User: The target is a DksA C4-type domain-containing protein: MEENFEERIIETIQKSKSRLSEENRAKLNELELFKNKVPYQILNGWTDLVYELGKNIEELCKLANCELPQIEHIKSKYASLRFDYYFNSSVPRIVEKLIDSLIYEAEDKSERICEYCGADGEIRITKTGSWYLTTCDKCSKEKHDLVKNKDFEKRADKLTSEYSI
The starting nanobody is: QVQLVESGGGLVQPRGSLRLSCAASGFSDRFLVMSWYRQAPGKEREMVSTIFVKQPFTNYSDSVKGRFTISRDNAKNTVYLHMNSLKPEDTAVYYCNAYSPRLDPWGQGTQVTVSS

Folding the sequences together gives this model.
Amino acid sequence: MEENFEERIIETIQKSKSRLSEENRAKLNELELFKNKVPYQILNGWTDLVYELGKNIEELCKLANCELPQIEHIKSKYASLRFDYYFNSSVPRIVEKLIDSLIYEAEDKSERICEYCGADGEIRITKTGSWYLTTCDKCSKEKHDLVKNKDFEKRADKLTSEYSI
Amino acid sequence: QVQLVESGGGLVQPRGSLRLSCAASGFSDRFLVMSWYRQAPGKEREMVSTIFVKQPFTNYSDSVKGRFTISRDNAKNTVYLHMNSLKPEDTAVYYCNAYSPRLDPWGQGTQVTVSS
């Protein structure tokens, strides 16, 4: 009873904090790596990117005959994927290096994959400069509060040129 | 190891100007963003300004917009905060931060004091 109750509480928290559709959340939850029910604080367009990353980490750990890591964060920060993990016990350093390389590649790719839809994208900034998101042109138009860098760059250049030493 | 060293702080009169510098040693071009934060006595650390390393994006808190300008010199691995029209409210320790998903170091801070 309590073990099943705790699992239901964890799953409920994951669902409420995740930004994915039910279908995409269920897809990621198929992976053993994500069984601790970490929230997916990304939009749907990065589902396949994170799924492939998770699957590659599972295969690496299987080949190395070591435990799976615990996942701490799966989120968007500064318009790039942030994927944090840790091991509860010591594992060979080469395993950590290889996992870090897989994560680095995924985090780098996320800067060119629209977080909304998965098409080719680029980092954009809101008109207020308050947050960043990688989007394609179509999604950027549909989400009216995004501004390309050109207008922001011109304003920054003016302020810098007015500085007096 | 990556180290961030702030400099350029000091005592200045209201409406004066200062330029802070944040030099990165052992710098990796894996950083996405460099930022300035500040912390006044008895207050929480707050964001002042951010600049992307590879894109021309900058951001400012509302309290400093129009008065402060962030810039970078990638050849020197250095980020600057140009502070104009300084107010007593700007008195704080100013911290430099560099961010990547893998590494998020902070500098030791530099004191800025604006006195009437």
What is the site like?

Expert: The target offers an acidic helix bearing Asp100, Tyr104, Glu107, Asp108 and Glu111, and strands bearing basic Lys77 and Arg82 along with Tyr78, Ile123, Ile125 and Tyr132. Numbering is sequential along each chain, not an antibody scheme. All structures and binding effects here are computed rather than measured.

User: Consider Tyr99→Glu in the binder's CDR3. Does it raise, lower or preserve binding?

Expert: It lowers predicted binding sharply. Tyr99 rests against target Lys77 and Tyr78, whereas the variant cannot be placed reliably. A carboxylate probably cannot replace that ring, even near a lysine.

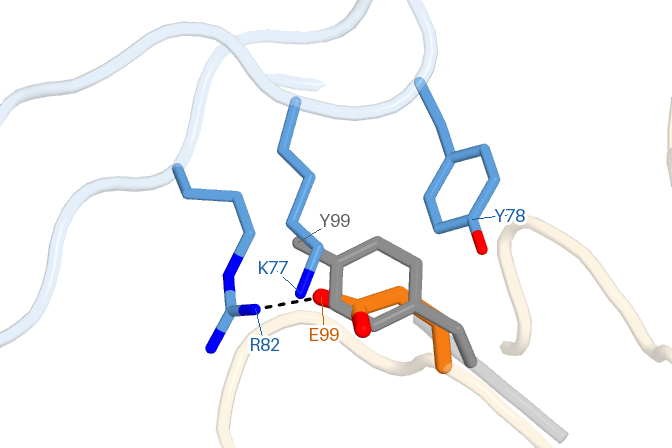
Tyr99→Glu, old side chain gray and new orange, with target Lys77, Tyr78 and Arg82 in blue. Dashes in these pictures mark polar contacts in a single prediction; the description keeps to bonds found in a majority of the models.

User: How does Asp29→Phe in CDR1 fare against the starting design?

Expert: About equally in the predictions, so it is not kept. Neither side chain holds a steady target contact, and binder Arg102 replaces Arg30 against target Tyr104.

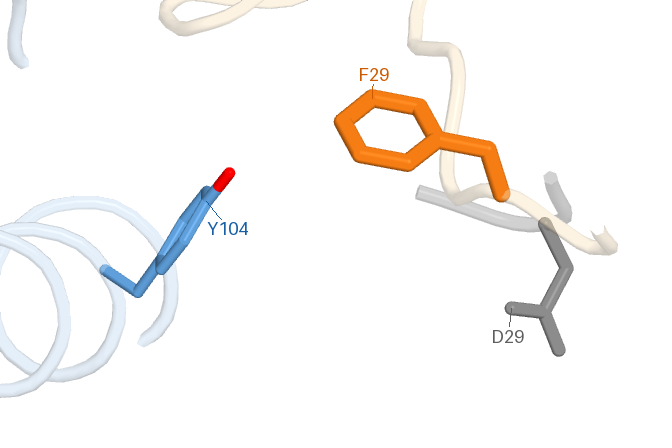
Asp29→Phe, with target Tyr104.

User: How would binding shift with Pro56→Gly in CDR2?

Expert: It is predicted to strengthen, making this the current lead. Proline lies against target Asn149 and Glu153, while glycine only grazes Asn149 and Phe152. The binder resettles, its Lys54 gaining a salt bridge to target Asp108 and its Asn59 a hydrogen bond to target Tyr132. A more flexible loop may permit this.

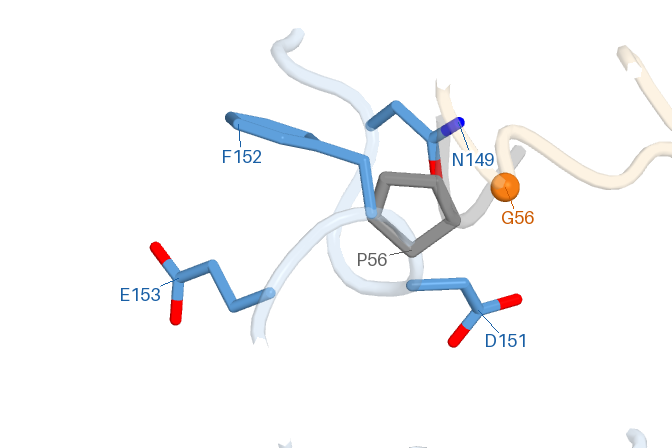
Pro56→Gly, with target Asn149, Phe152 and Glu153.

User: True or false: with Asp29→Phe, Phe57→Leu and Asp104→Glu, it binds less tightly than the current lead.

Expert: False; modelled binding is tighter, and all three carry forward. In a shifted pose, CDR3's Glu104 forms salt bridges with target Lys77 and Arg82, perhaps beyond the shorter aspartate's reach. CDR2's Leu57 keeps target Ile123 and Asn149 but loses Arg124, Ile125 and Tyr132. Binder position 29 still has no steady partner. No single swap can be credited.

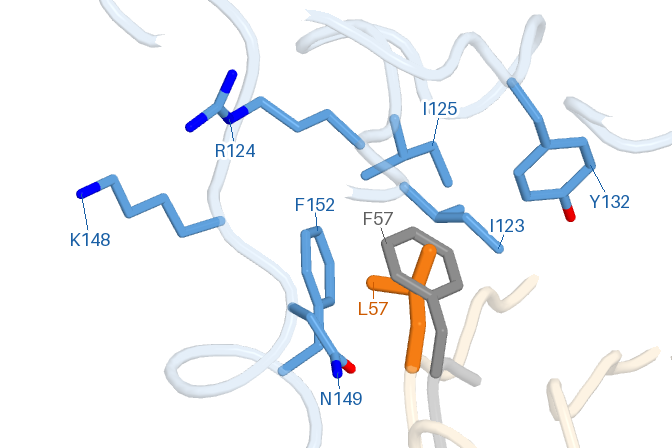
Phe57→Leu, with target Ile123, Ile125, Tyr132 and Asn149.

User: Consider Phe52→Met, Gln55→His and Glu104→Tyr. Does binding rise, fall or hold?

Expert: Predicted binding falls steeply, with no dependable pose. In the current lead, CDR2's Phe52 nestles among target Tyr78, Ile123 and Tyr132, and its Gln55 also touches Ile123. Disturbing this patch while removing Glu104's charge may cost both packing and salt bridges.

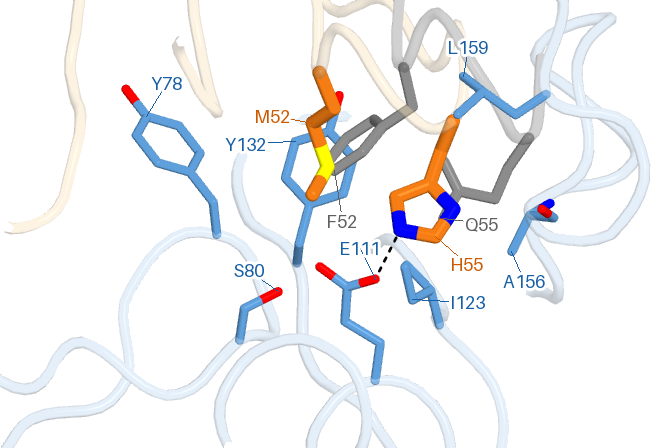
Gln55→His and Phe52→Met, with target Tyr78, Ile123 and Tyr132.

User: Briefly, how does Phe31→Ile with Pro101→Ser fare?

Expert: Far better in the predictions, and it becomes the current lead. CDR3's Ser101 hydrogen-bonds to target Glu107, which proline merely leans against. Position 31 in CDR1 has no steady contact either way. The binder moves, settling Phe29 onto the target's Asp100, Ser101 and Tyr104, although binder Lys54 and Arg102 give up salt bridges. The hydroxyl and altered loop shapes may both help.

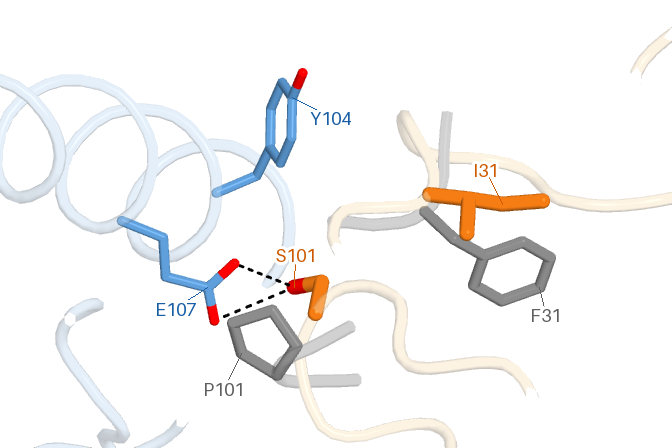
Pro101→Ser and Phe31→Ile, with target Tyr104 and Glu107, the old binder overlaid on the new pose.

User: How would binding shift if the binder took on Tyr99→Lys?

Expert: It is expected to weaken greatly, and no trustworthy pose emerges. With either charge faring badly here, losing the ring against target Lys77 and Tyr78 is the likelier cause.

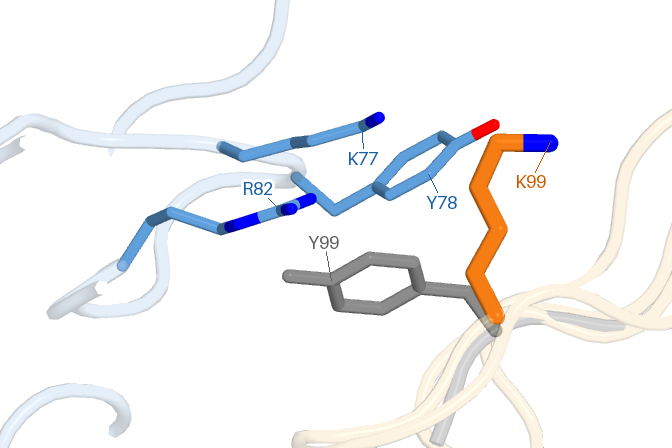
Tyr99→Lys overlaid on the earlier pose, with target Lys77, Tyr78 and Arg82.

User: True or false: Val33→Phe in CDR1 loosens binding.

Expert: True, by a wide predicted margin. Both side chains meet target Tyr78, but the larger one seems to displace the binder. Its Phe29 leaves target Asp100 and Ser101, and its Arg30 loses a hydrogen bond to target Tyr104.

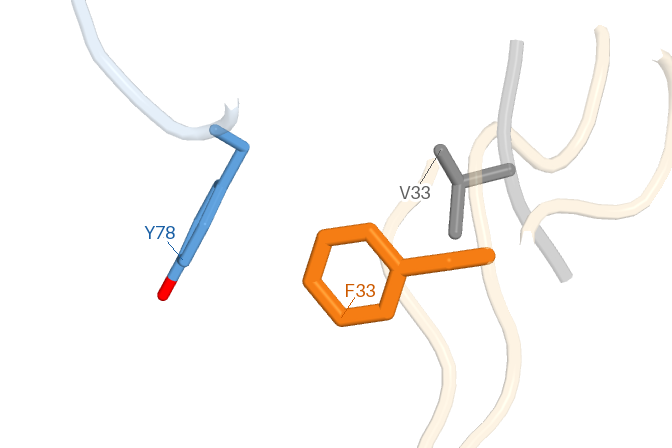
Val33→Phe, with target Tyr78.

User: Consider Leu32→Trp, Thr50→Tyr and Ser101→His. Do they raise, lower or preserve binding?

Expert: They lower predicted binding. CDR1's Trp32 extends from target Glu111 to Tyr104 and Glu107. CDR2's Tyr50 presses against target Tyr78 and Tyr132, where threonine only brushes the latter. His101 keeps the bond to target Glu107 and adds Asp100, Ile103 and Tyr104. However, the pose changes and binder Phe29, Arg30 and Leu57 lose contacts, so the added bulk may spoil the existing fit.

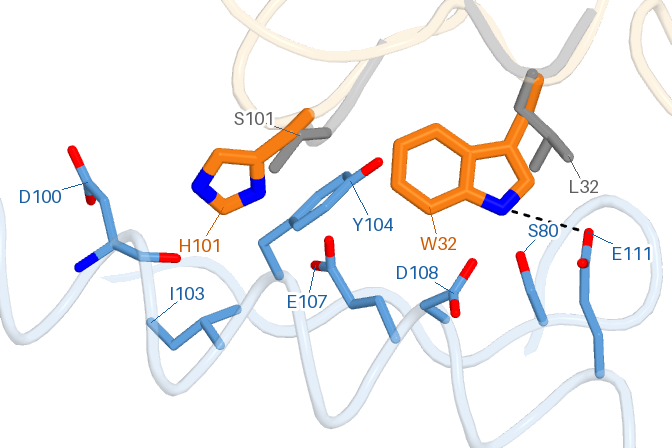
Leu32→Trp and Ser101→His, with target Tyr104, Glu107 and Glu111, the old binder overlaid on the new pose.

User: How does Lys54→Arg with Arg102→Asn compare with the current lead?

Expert: It is predicted to fare far worse. CDR2's Lys54 sits near the like charge of target Arg112, whereas Arg54 pairs with target Glu107 and Glu111. But CDR3's Arg102 bridges target Asp100 and Glu107, and Asn102 instead hydrogen-bonds to target His73 and Lys75. Binder Arg30 also moves from the helix to a strand. The new pairings apparently cannot compensate.

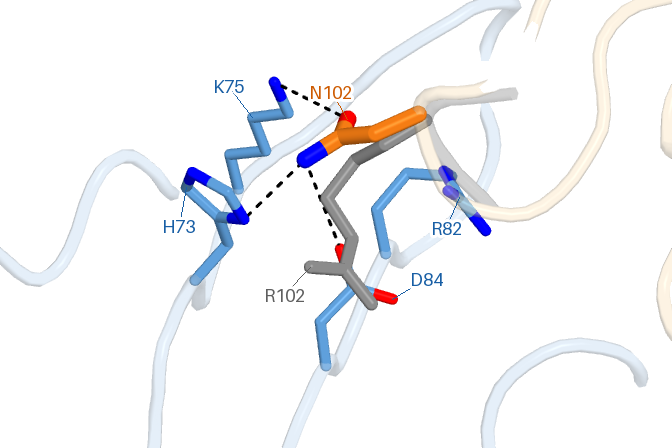
Arg102→Asn, with target His73, Lys75 and Arg82, the old binder overlaid on the new pose.

User: How would binding shift with Leu32→Met?

Expert: It is expected to stay about level, so leucine remains. Methionine keeps target Glu111 and adds Ser80, and the adjusted pose pairs binder Lys54 with target Asp108, without evident benefit.

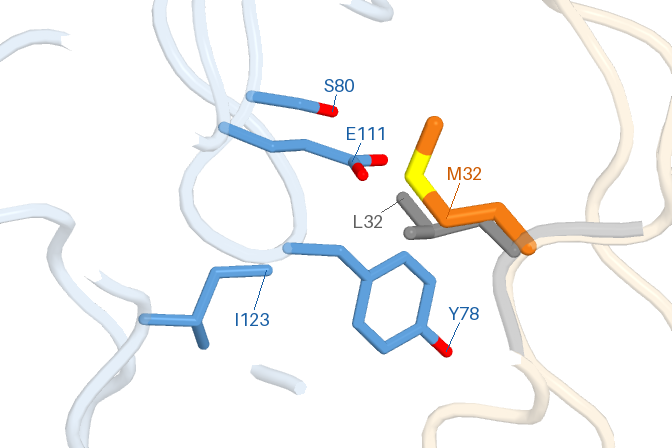
Leu32→Met, with target Ser80 and Glu111.

User: True or false: the Phe29→Met, Tyr99→Phe variant binds less tightly.

Expert: True, much less tightly as modelled. Met29 retains target Tyr104 but not Asp100 or Ser101. Phe99 keeps target Lys77 and Tyr78 and adds Arg82, while binder Leu57 and Arg102 lose packing as the pose moves. Either the lost ring at 29 or the lost hydroxyl at 99 could matter.

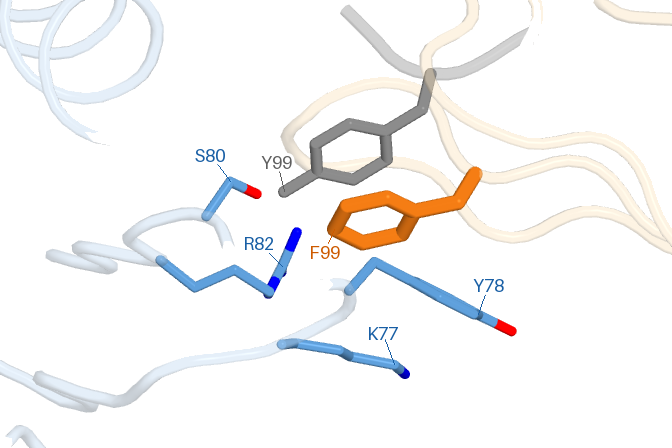
Tyr99→Phe, with target Lys77, Tyr78 and Arg82.

User: Consider Phe52→Leu, Asn59→Arg and Tyr99→Phe. What happens to binding?

Expert: Predicted binding drops heavily. In an altered pose, binder positions 52 and 99 both lose target Tyr78. CDR2's Arg59 keeps a hydrogen bond to the target's Gly129 backbone and adds Ser130, but loses Ile125. Uncovering Tyr78 is a plausible cause, though this round cannot separate the swaps.

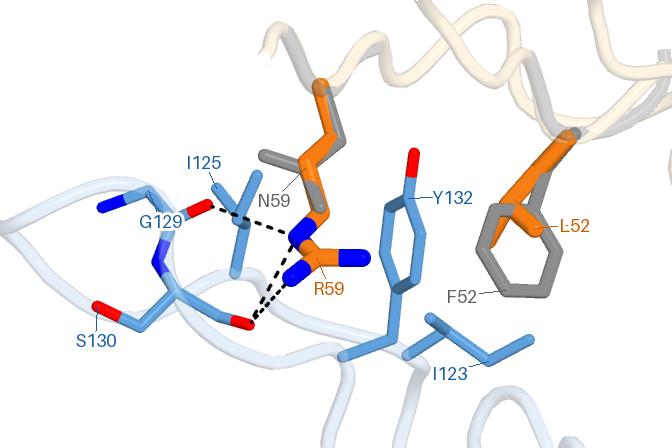
Asn59→Arg and Phe52→Leu, with target Gly129, Ser130 and Tyr132, the old binder overlaid on the new pose.

User: How does Thr50→Phe with Phe52→Val fare?

Expert: Far worse by prediction, with no reliable placement. Valine is probably too short to span target Tyr78, Ile123 and Tyr132 as Phe52 does, and a ring at binder position 50 may crowd Tyr132.

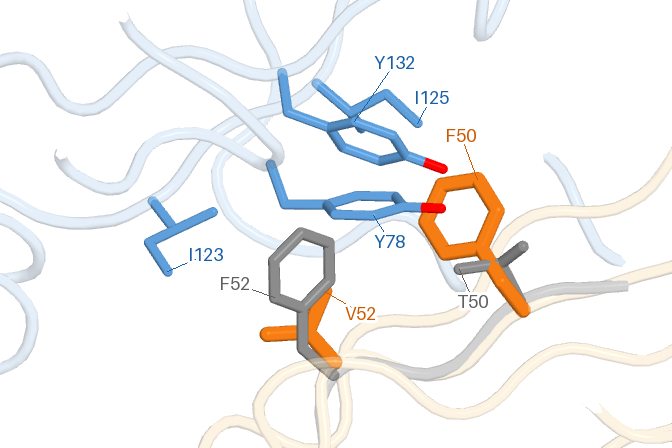
Phe52→Val and Thr50→Phe overlaid on the earlier pose, with target Tyr78, Ile123 and Tyr132.

User: How would binding respond to Val33→Ile, Lys54→Val and Ser101→Arg?

Expert: It is predicted to weaken greatly. Ile33 still meets target Tyr78, Val54 has no steady partner, and Arg101 trades serine's hydrogen bond for salt bridges to target Glu107 and Asp108. Yet binder Phe29 and Leu32 lose helix contacts, suggesting that the larger side chains push CDR1 out of place.

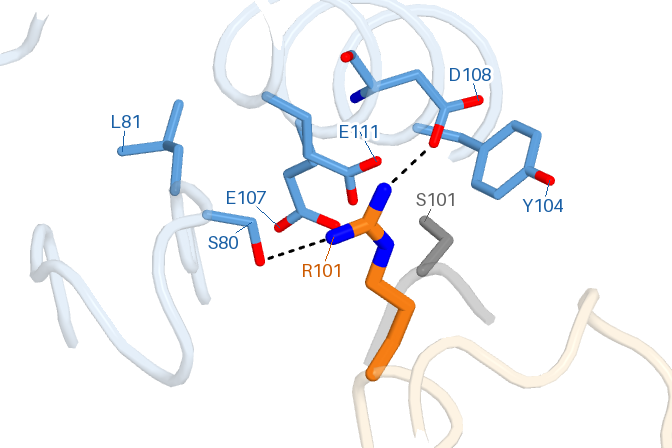
Ser101→Arg, with target Tyr104, Glu107 and Asp108.

User: True or false: Arg102→Thr weakens binding.

Expert: True, and the computed loss is large. Arginine lies along target Arg82 and Ile103 and forms salt bridges with Asp100 and Glu107. Threonine only skims Arg82 in a shifted pose. This lone swap suggests that arginine's reach and charge matter.

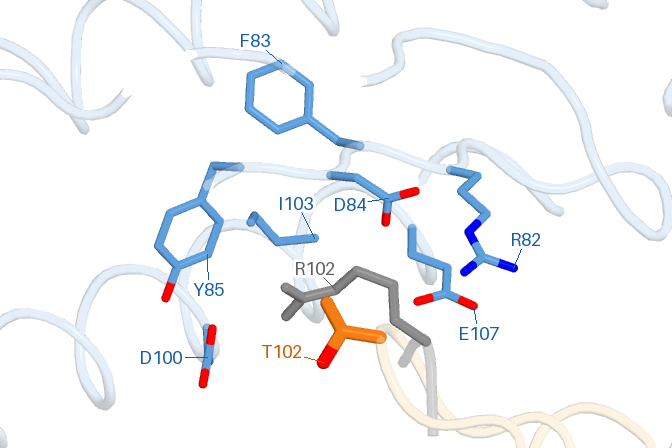
Arg102→Thr, with target Arg82, Asp100, Ile103 and Glu107.

User: Consider Leu32→Ile with Ser100→Thr. Is binding raised, lowered or preserved?

Expert: Lowered, in the predictions. Ile32 only brushes target Ser80 and Glu111, and CDR3's position 100 has no steady contact before or after. The binder shifts, and its Phe29 and Arg30 lose interactions with target Tyr104. Both new side chains branch near the backbone, which may reshape the loops.

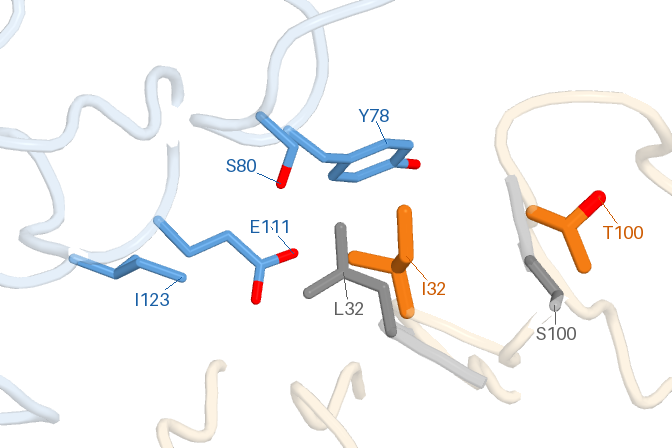
Leu32→Ile and Ser100→Thr, with target Tyr78, Ser80 and Glu111.

User: Which design comes out best?

Expert: The one from round six: QVQLVESGGGLVQPRGSLRLSCAASGFSFRILVMSWYRQAPGKEREMVSTIFVKQGLTNYSDSVKGRFTISRDNAKNTVYLHMNSLKPEDTAVYYCNAYSSRLEPWGQGTQVTVSS

It carries Asp29→Phe, Phe31→Ile, Pro56→Gly, Phe57→Leu, Pro101→Ser and Asp104→Glu. Its interface is confidently modelled, and its predicted binding is far better than the starting design's.

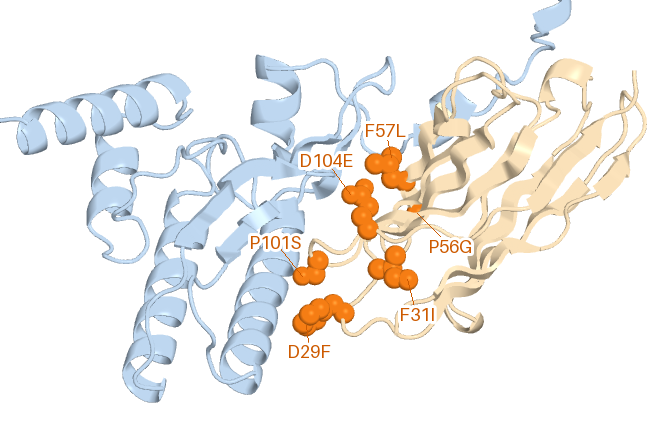
The final complex, target pale blue and binder pale orange, with side chains changed from the start as orange spheres.

User: What does this target want from a binder?

Expert: The predictions favor aromatic Tyr99 and compact Val33 against target Tyr78, and long, positive Arg102 reaching target Asp100 and Glu107. Single swaps support each of these, as well as glycine at binder position 56.

Combined swaps suggest, less firmly, Phe52 among target Tyr78, Ile123 and Tyr132, Phe29 and Leu32 on the helix, a small hydrogen-bond donor at binder position 101 facing target Glu107, and acidic Glu104 beside target Lys77.

On the binder, the predictions disfavor a charge at 99, a ring at 33, a short neutral residue at 102 and, tentatively, smaller residues at 52 or bulk at 50 and 101. They also warn against gaining new contacts at the expense of CDR1's fit on the helix.